Mutating a minibinder against an HTH marR-type domain-containing protein

The target is an HTH marR-type domain-containing protein from the Terrabacteria group.

Target sequence: MNKDISLLPMLFAALHKKMMEQHQKILAANNLSKTHLPYLMILNDNQDGLMQNEMSEMLFLDKAHTSRSLKELQENGYIVKGDVNTYKNKFRLTDKGIDIAKTFKNQNALIRQKVFETLNKEEIDQLSNIISKLYKAIE

Starting minibinder: LKVRLSPRERRRVRRFLLDVLRRIRRGEPVSDEEIALAEMIMSFAYFMMGDYRIYELARTVVRAYARSQ

Computed backbone of the complex, before any changes:
């Protein structure tokens, strides 16, 4: 019985690793590293832009890591910083940044679809209910 | 199949992770169960949620624990 429950953490660790491997292929093809990915994805979720300190706080990454990562993303054309005329001083995705974020999201969706395509509707519903119960239990 | 947490649920998970991290950094006790949960949250946030805010915080907890050992 306990053996069956311990397989769940191992499954999610394997799924995490598989998704990271696919992400690494996209990153390498674009001269990016794993350190850039979180910034691209949160900016895609916040298309009006985010200030540098907001991103550091949201991702719980230190200011030096954030500053370096944003500088590299900007130098490679994935993000831009607002000018003084807007006084917001926010970073936003360029069209290039939007395109690569979409590539990650599409790849993520494809991987999830492949993993779960062998389950029928009833099995997916049961899985969703189990996940919901487990989330409530950690309250 | 993408899982999304409500703002309240996200705050609760974040509070848990920050509390564990604080105890690690102070050298205070952290149970094996708490670290196993942080590892599960890390992988789930990455794969199922696409929630890089929770992912990075959980990863920070896991990494800090590994260094404290």
């Amino acid at each position: 019985m306990n053996k069956d429950i311990s397989l769940l953490p191992m499954l999610f660790a394997a799924l995490h690793k598989k998704m990271m491997e696919q992400h690494q292929k996209i990153l390498a093809a674009n001269n990016l590293s794993k350190t850039h990915l979180p910034y691209l994805m949160i900016l895609n979720d916040n298309q009006d832009g985010l200030m540098q300190n907001e991103m550091s706080e949201m991702l719980f990454l230190d200011k030096a890591h954030t500053s370096r990562s944003l500088k590299e993303l900007q130098e490679n054309g994935y993000i831009v910083k607002g000018d003084v005329n807007t006084y917001k001083n926010k970073f936003r995705l360029t069209d290039k940044g939007i395109d690569i974020a979409k590539t990650f999201k599409n790849q993520n969706a494809l991987i999830r679809q492949k993993v779960f395509e062998t389950l029928n509707k009833e099995e997916i519903d049961q899985l969703s209910n189990i996940i919901s119960k487990l989330y409530k239990a950690i309250e | 199949l993408k899982v999304r947490l409500s703002p309240r649920e996200r705050r609760r998970v974040r509070r848990f992770l920050l509390d564990v991290l604080r105890r690690i950094r102070r050298g205070e006790p952290v149970s094996d169960e708490e670290i196993a949960l942080a590892e599960m949250i890390m992988s789930f946030a990455y794969f199922m949620m696409g929630d890089y805010r929770i992912y990075e915080l959980a990863r920070t907890v896991v990494r800090a624990y590994a260094r404290s050992q």

All structures and outcomes described here come from model predictions, and none is an experimental measurement.

Design 1 takes the starting binder as the baseline and adds p.Arg25Glu, p.Met40Pro and p.Phe47Tyr. Arg25 grazes target Phe60, and Met40 rests against target Leu8, Pro9 and Phe12. Phe47 sits among target Leu15, Met19, Arg112, Val115 and Phe116, with a backbone hydrogen bond to Arg112. The mutations are expected to reduce affinity sharply. No reliable binding arrangement emerges. Proline may disrupt helix 2, and the tyrosine hydroxyl may suit its greasy surroundings poorly.

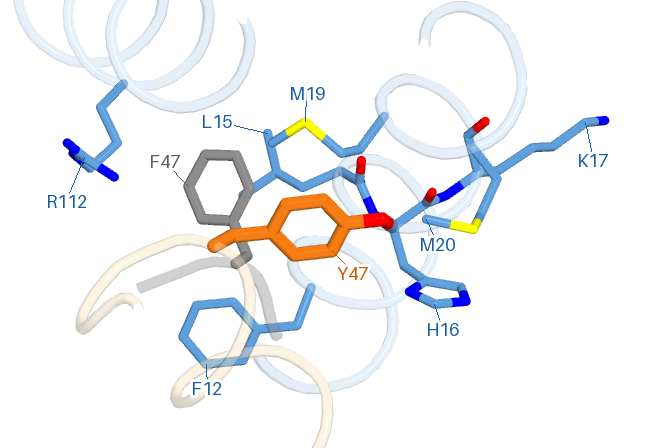
p.Phe47Tyr near target Phe12, Leu15, Met19 and Arg112, with the old side chain gray, the new one orange and target residues blue. Here and below, any dashes link polar atoms that lie close in one sampled model; only those that persist from model to model count as bonds in the text.

Design 2 combines p.Phe47Leu at that hydrophobic site with p.Tyr55Phe in helix 3, where the tyrosine touches target His16. A large reduction in affinity is expected. The binder's placement is uncertain, and either the lost ring at 47 or the lost hydroxyl at 55 could be responsible.

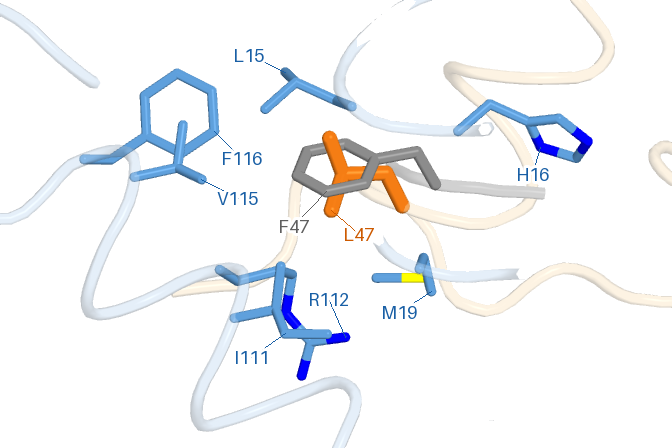
p.Phe47Leu with target Leu15, Met19, Arg112, Val115 and Phe116.

Design 3 carries p.Met48Trp and p.Thr60Ile. Met48 lies against target Phe12 and Phe116, while binder Thr60 meets target Phe60. This pair is expected to reduce affinity greatly. Without a dependable model of the complex, one can only suggest that rigid tryptophan is too bulky for a space that flexible methionine fits.

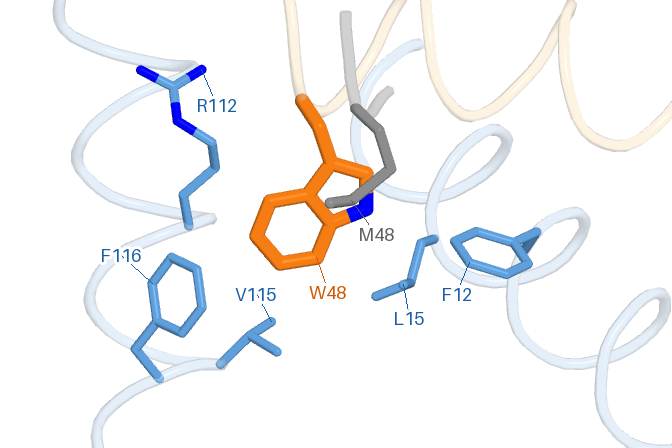
p.Met48Trp with target Phe12, Leu15 and Phe116.

Design 4 introduces p.Leu1Ala, p.Leu5Phe and p.Tyr46Phe. The leucines, in the N-terminal loop, touch target Phe116 and Tyr135, respectively. Tyr46 lies along target His16, Met19, Met20 and His23, and hydrogen-bonds to His23. Affinity is expected to fall. Ala1 has no consistent partner, while Phe5 keeps its contact. Phe46 retains the packing but cannot make the hydrogen bond, and binder Ser43 loses its own bond to target His16. These polar losses may outweigh a new contact between Phe47 and target Ile111.

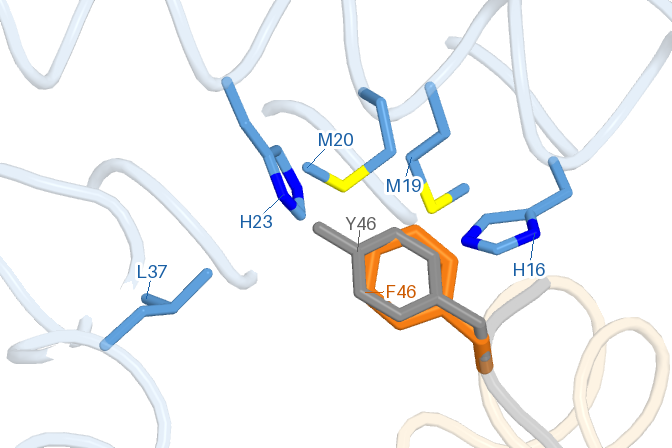
p.Tyr46Phe with target His16, Met19, Met20 and His23.

Design 5 pairs p.Met40Thr with p.Glu56Asp. Met40 covers target Leu8, Pro9 and Phe12, and Glu56, in helix 3, reaches target Pro38, Leu59 and Leu61. Much lower affinity is expected, and the prediction settles on no trustworthy pose. Both replacements are shorter and less favorable in helices, which may compromise packing.

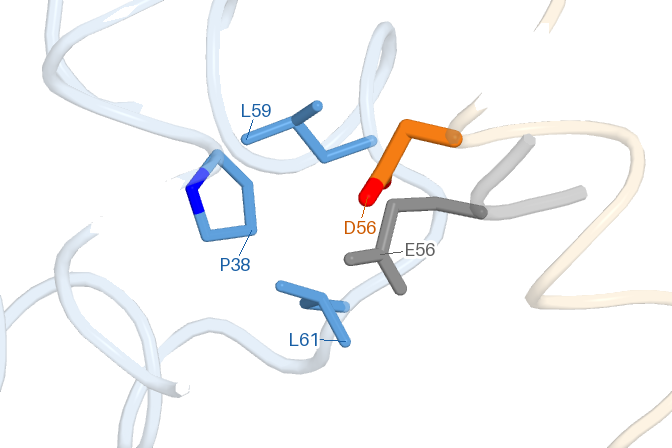
p.Glu56Asp with target Pro38, Leu59 and Leu61.

Design 6 tests p.Lys2Met, p.Arg12His and p.Arg14Asn. Lys2 brushes target Arg112. In helix 1, Arg12 contacts target Glu139, and Arg14 lightly touches target Glu57 and Met58. The combination is expected to reduce affinity. Met2 settles against target Arg112 and Phe47 gains target Ile111, but His12 and Asn14 make no lasting contacts. Removing positive charges near target glutamates may be the cost.

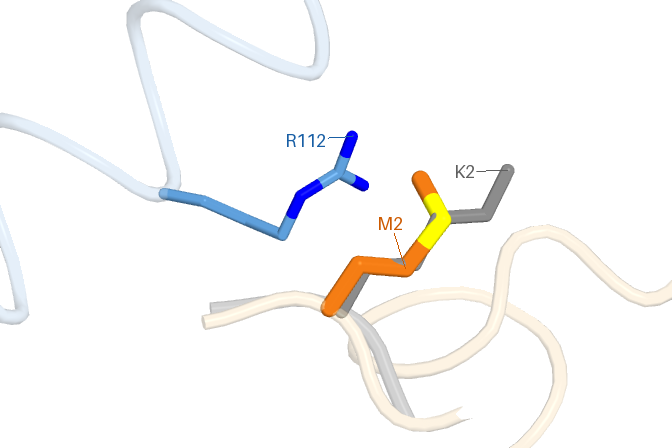
p.Lys2Met beside target Arg112.

Design 7 brings together p.Phe47Val, p.Tyr52Asp and p.Glu56Ile. Phe47 occupies the site around target Leu15 and Met19, Tyr52 leans on target Leu37, Pro38 and Met41, and Glu56 adjoins target Leu59. The expected reduction in affinity is severe. The complex cannot be modelled with confidence, plausibly because two rings are removed from hydrophobic patches and one gives way to a charge.

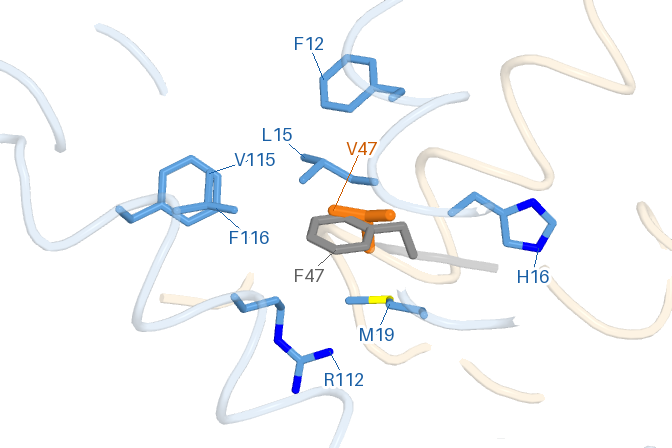
p.Phe47Val with target Leu15, Met19, Val115 and Phe116.

Design 8 makes p.Ser43His and p.Arg53Glu. Ser43, in helix 2, touches target Phe12 and His16 and hydrogen-bonds to the latter. Arg53, in helix 3, contacts target Met58. These mutations are expected to enhance affinity, and both enter the baseline. His43 preserves serine's interactions and extends to target Ala13, while Glu53 still meets Met58. Histidine may help by covering more surface while remaining polar, although the charge reversal could also contribute.

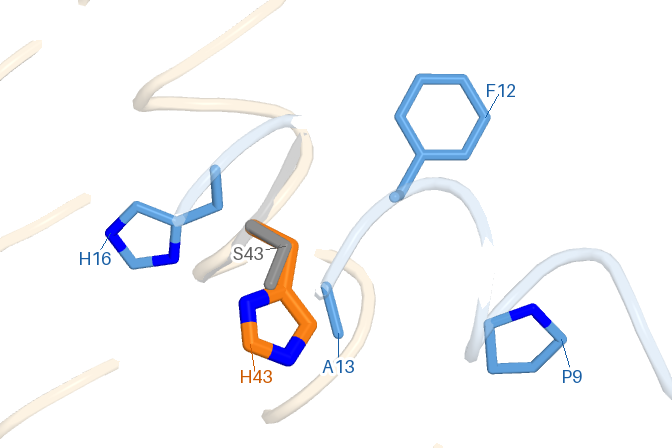
p.Ser43His with target Phe12, Ala13 and His16.

Design 9 adds p.Tyr46Thr, p.Phe47Glu and p.Tyr52Asn to the new baseline. Tyr46 bonds to target His23 and Tyr52 covers target Leu37, Pro38 and Met41. Phe47 now lies among target Leu15, Met19, Ile111, Arg112 and Val115. Affinity is expected to drop steeply. No credible pose is found, probably because smaller polar or charged groups cannot replace the rings on these largely nonpolar surfaces.

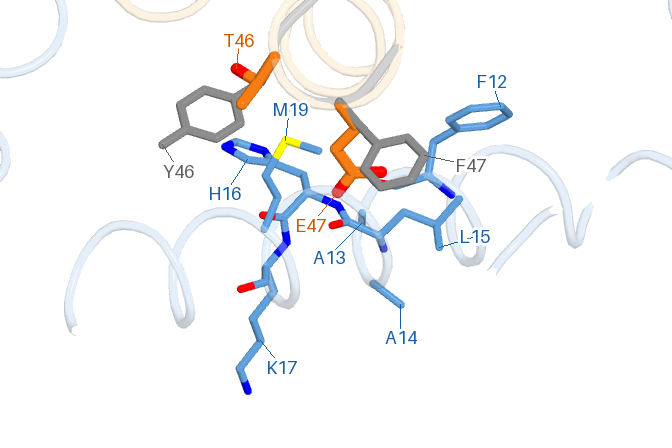
p.Phe47Glu and p.Tyr46Thr, overlaid on the earlier design's pose, with target Phe12, Leu15, His16 and Met19.

Design 10 couples p.Phe47Leu, in the site beside target Met19, with p.Tyr55Thr, where tyrosine contacts target His16. The changes are expected to reduce affinity substantially. Leu47 keeps its backbone bond and touches target Phe12, Leu15 and Met19, but no longer reaches Ile111 or Val115. Thr55 loses steady contact. Binder Met40 and Tyr52 let go of target Phe12 and Pro38, respectively, although Tyr52 gains a hydrogen bond to target Asn108. The smaller side chains seem to leave the interface underfilled.

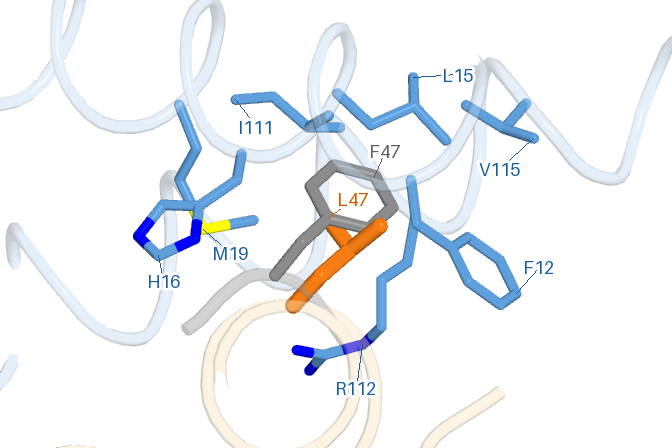
p.Phe47Leu with target Phe12, Leu15, Met19, Ile111 and Val115.

Design 11 contains p.Leu18Met and p.Tyr46Phe. Leu18, in helix 1, meets target Phe60, and Tyr46 supplies the hydrogen bond to target His23. Reduced affinity is expected. Both replacements keep their packing partners, but that bond disappears and binder Tyr52 loses target Pro38. Together with design 4, this suggests the hydroxyl matters, though neither design isolates it.

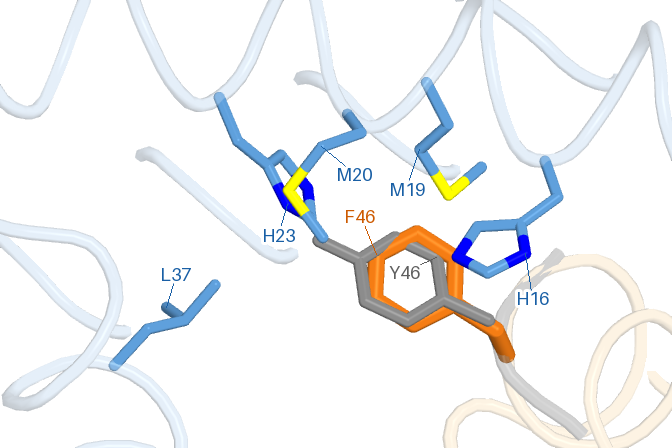
p.Tyr46Phe beside target His16, Met19, Met20 and His23.

Design 12 applies p.Phe44Ser and p.Phe47Tyr in helix 2. Phe44 contacts target Phe12, and Phe47 spans the site from target Leu15 to Val115. The pair is expected to reduce affinity markedly. Ser44 trades Phe12 for a hydrogen bond to target Tyr135. Tyr47 keeps only Met19 and the backbone bond to Arg112 on the target, and binder Lys2 loses Arg112. Binder Arg12 gains a salt bridge with target Glu139, and Val13 reaches target Ile138, but these apparently cannot repay the lost hydrophobic packing.

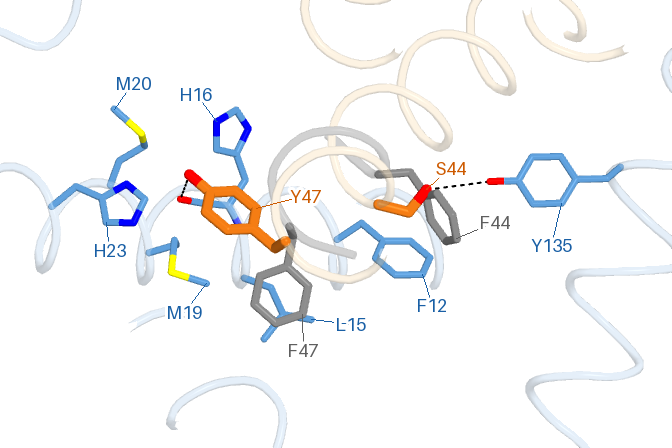
p.Phe47Tyr and p.Phe44Ser with target Phe12, Leu15, Met19 and Tyr135.

Design 13 alters helix 3 with p.Tyr52His and p.Glu56Asp. Tyr52 rests on target Leu37, Pro38 and Met41, and Glu56 on target Leu59. A major loss of affinity is expected. The binding geometry is unresolved, but a smaller, more polar ring may cover this patch poorly, and aspartate has less reach than glutamate.

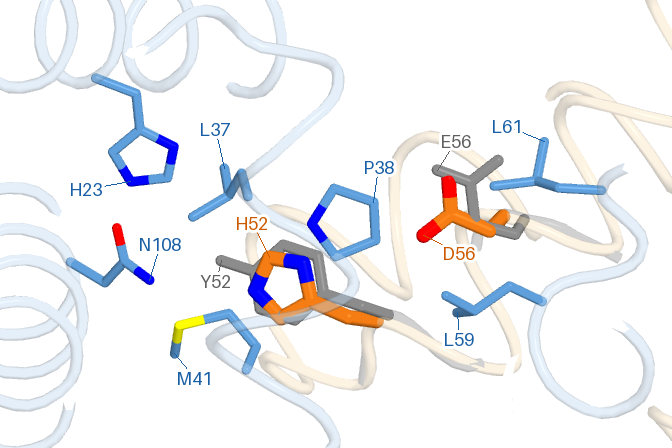
p.Tyr52His and p.Glu56Asp with target Leu37, Pro38, Met41 and Leu59.

Design 14 comprises p.Leu5Ser, p.Phe47Leu and p.Glu56Leu. Leu5 skims target Tyr135, Phe47 fills the site around target Met19, and Glu56 touches target Leu59. Affinity is expected to be far lower. The binder shifts, Ser5 has no stable partner, and Leu56 adds target Pro38. Leu47 picks up target Asn108 but loses Val115. Binder Tyr46 exchanges target His16 for Met41, His43 loses its hydrogen bond, and Met40 leaves target Pro9. Leucine at 47 may hold helix 2 in place less well than phenylalanine.

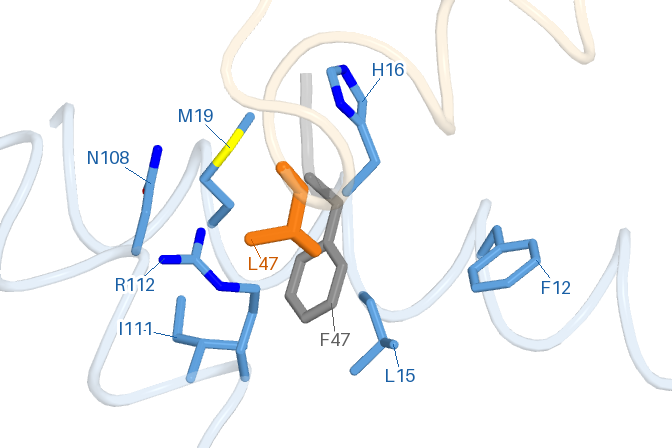
p.Phe47Leu with target Leu15, Met19, Asn108, Ile111 and Arg112.

Design 15 uses p.Lys2Leu and p.Glu56Tyr. Lys2 lies against target Arg112, near the like charge of target Lys105, and Glu56 contacts target Leu59. Affinity is expected to remain essentially unchanged, so the baseline stays. Leu2 only grazes Arg112. Tyr56 reaches target Pro38, Leu59 and Leu61, while binder Tyr52 loses Pro38. Gains and losses may cancel, and position 56 appears not to require a negative charge.

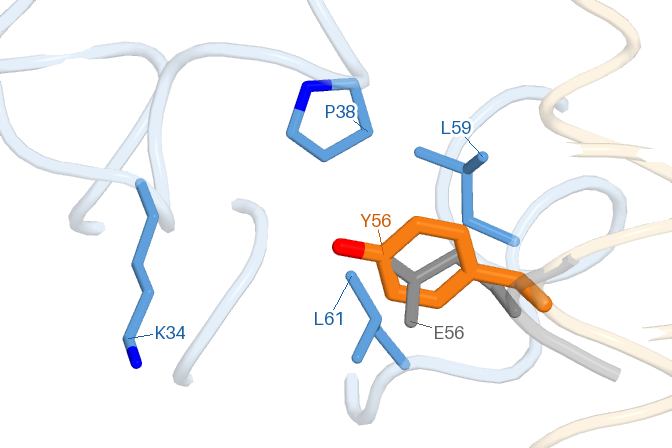
p.Glu56Tyr with target Pro38, Leu59 and Leu61.

Design 16 joins p.Lys2Asp, near target Lys105 and Arg112, with p.Tyr46Met, where tyrosine bonds to target His23. This is expected to reduce affinity. Asp2 forms a salt bridge with Arg112, and Met46 keeps tyrosine's packing partners, but the hydrogen bond is gone and binder Tyr52 loses target Pro38. A salt bridge from the terminal loop seems insufficient compensation.

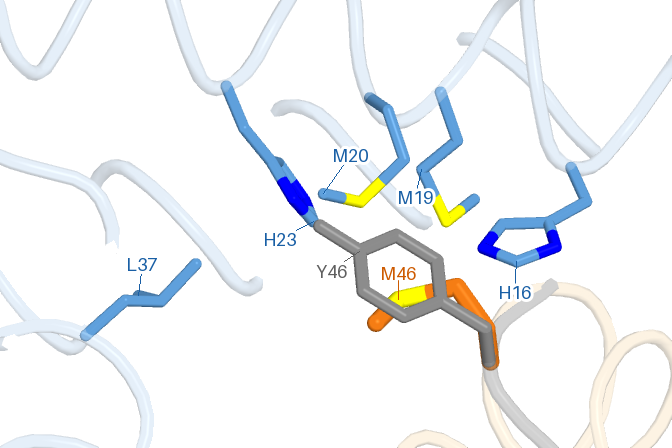
p.Tyr46Met with target His16, Met19, Met20 and His23.

Design 17 introduces p.Leu1Met, p.Met40Phe and p.Tyr52Trp. Leu1 touches target Phe116, Met40 covers target Leu8, Pro9 and Phe12, and Tyr52 sits on target Leu37, Pro38 and Met41. Enhanced affinity is expected, and all three join the baseline. Met1 merely brushes target Arg112, Phe40 keeps Pro9 and Phe12, and Trp52 retains tyrosine's partners. The contacts alone do not explain the gain, though broader rings may cover these nonpolar patches more fully.

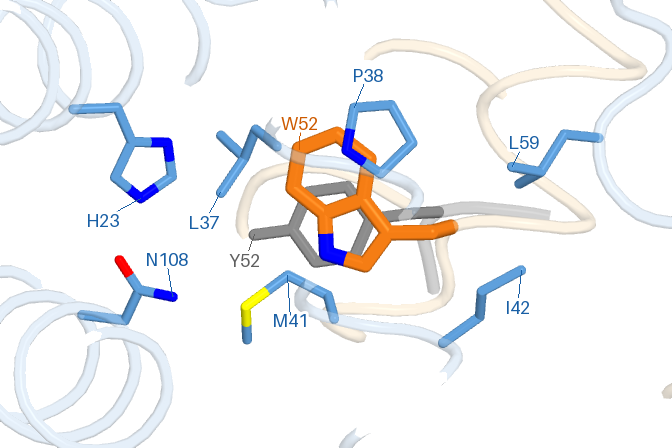
p.Tyr52Trp with target Leu37, Pro38 and Met41.

Design 18 makes p.Phe40Met, p.His43Asp and p.Trp52Tyr. Phe40 meets target Pro9 and Phe12, His43 bonds to target His16, and Trp52 covers target Leu37, Pro38 and Met41. The set is expected to reduce affinity strongly. Contacts change little: Asp43 and Tyr52 keep the same partners, Met40 regains target Leu8, Glu56 gains target Pro38, and Phe47 loses target Phe12. Reduced aromatic surface or a charge beside target Phe12 could be responsible.

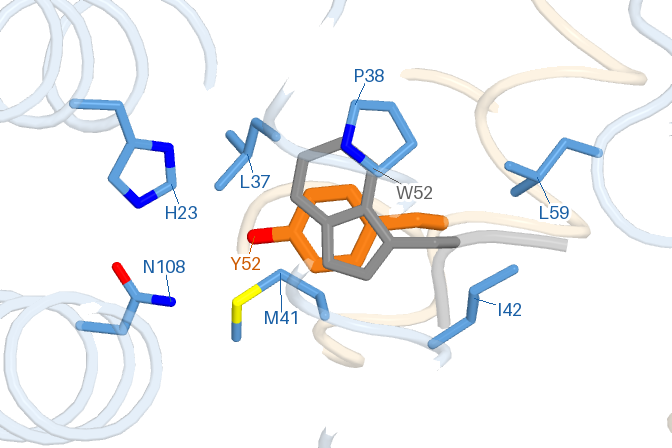
p.Trp52Tyr with target Leu37, Pro38 and Met41.

Design 17 is the best overall, carrying p.Leu1Met, p.Met40Phe, p.Ser43His, p.Tyr52Trp and p.Arg53Glu. Its interface is confidently modelled, and its affinity is expected to be far higher than that of the starting binder.

Final sequence: MKVRLSPRERRRVRRFLLDVLRRIRRGEPVSDEEIALAEFIMHFAYFMMGDWEIYELARTVVRAYARSQ

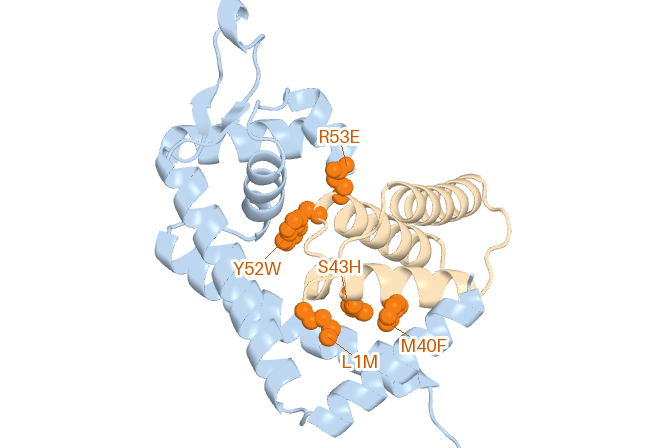
The final complex, with the target pale blue, the binder pale orange and side chains that differ from the start as orange spheres.

The predictions favor an aromatic-rich face on binder helices 2 and 3, although every design changes several residues, so individual preferences are inferred. Phenylalanine is favored at 47, among target Leu15, Met19, Ile111 and Val115, and every design replacing it fares far worse. Position 46 favors tyrosine, which both packs and hydrogen-bonds to target His23. Target Phe12 is best served by Phe40, Phe44 and Met48, together with His43, which also bonds to target His16. Position 52 favors a large aromatic, preferably tryptophan, against target Leu37, Pro38 and Met41. The favored binder also keeps Tyr55 against target His16, Leu18 and Leu57 against target Phe60, and glutamate or tyrosine at 56 near target Leu59.

The predictions disfavor smaller or more polar replacements at 44, 47 and 52, loss of the hydroxyl at 46, proline in helix 2, and possibly tryptophan at 48 or aspartate at 43 and 56. New salt bridges from the binder's terminal loop or helix 1 do not appear to make up for weakening the central aromatic contacts.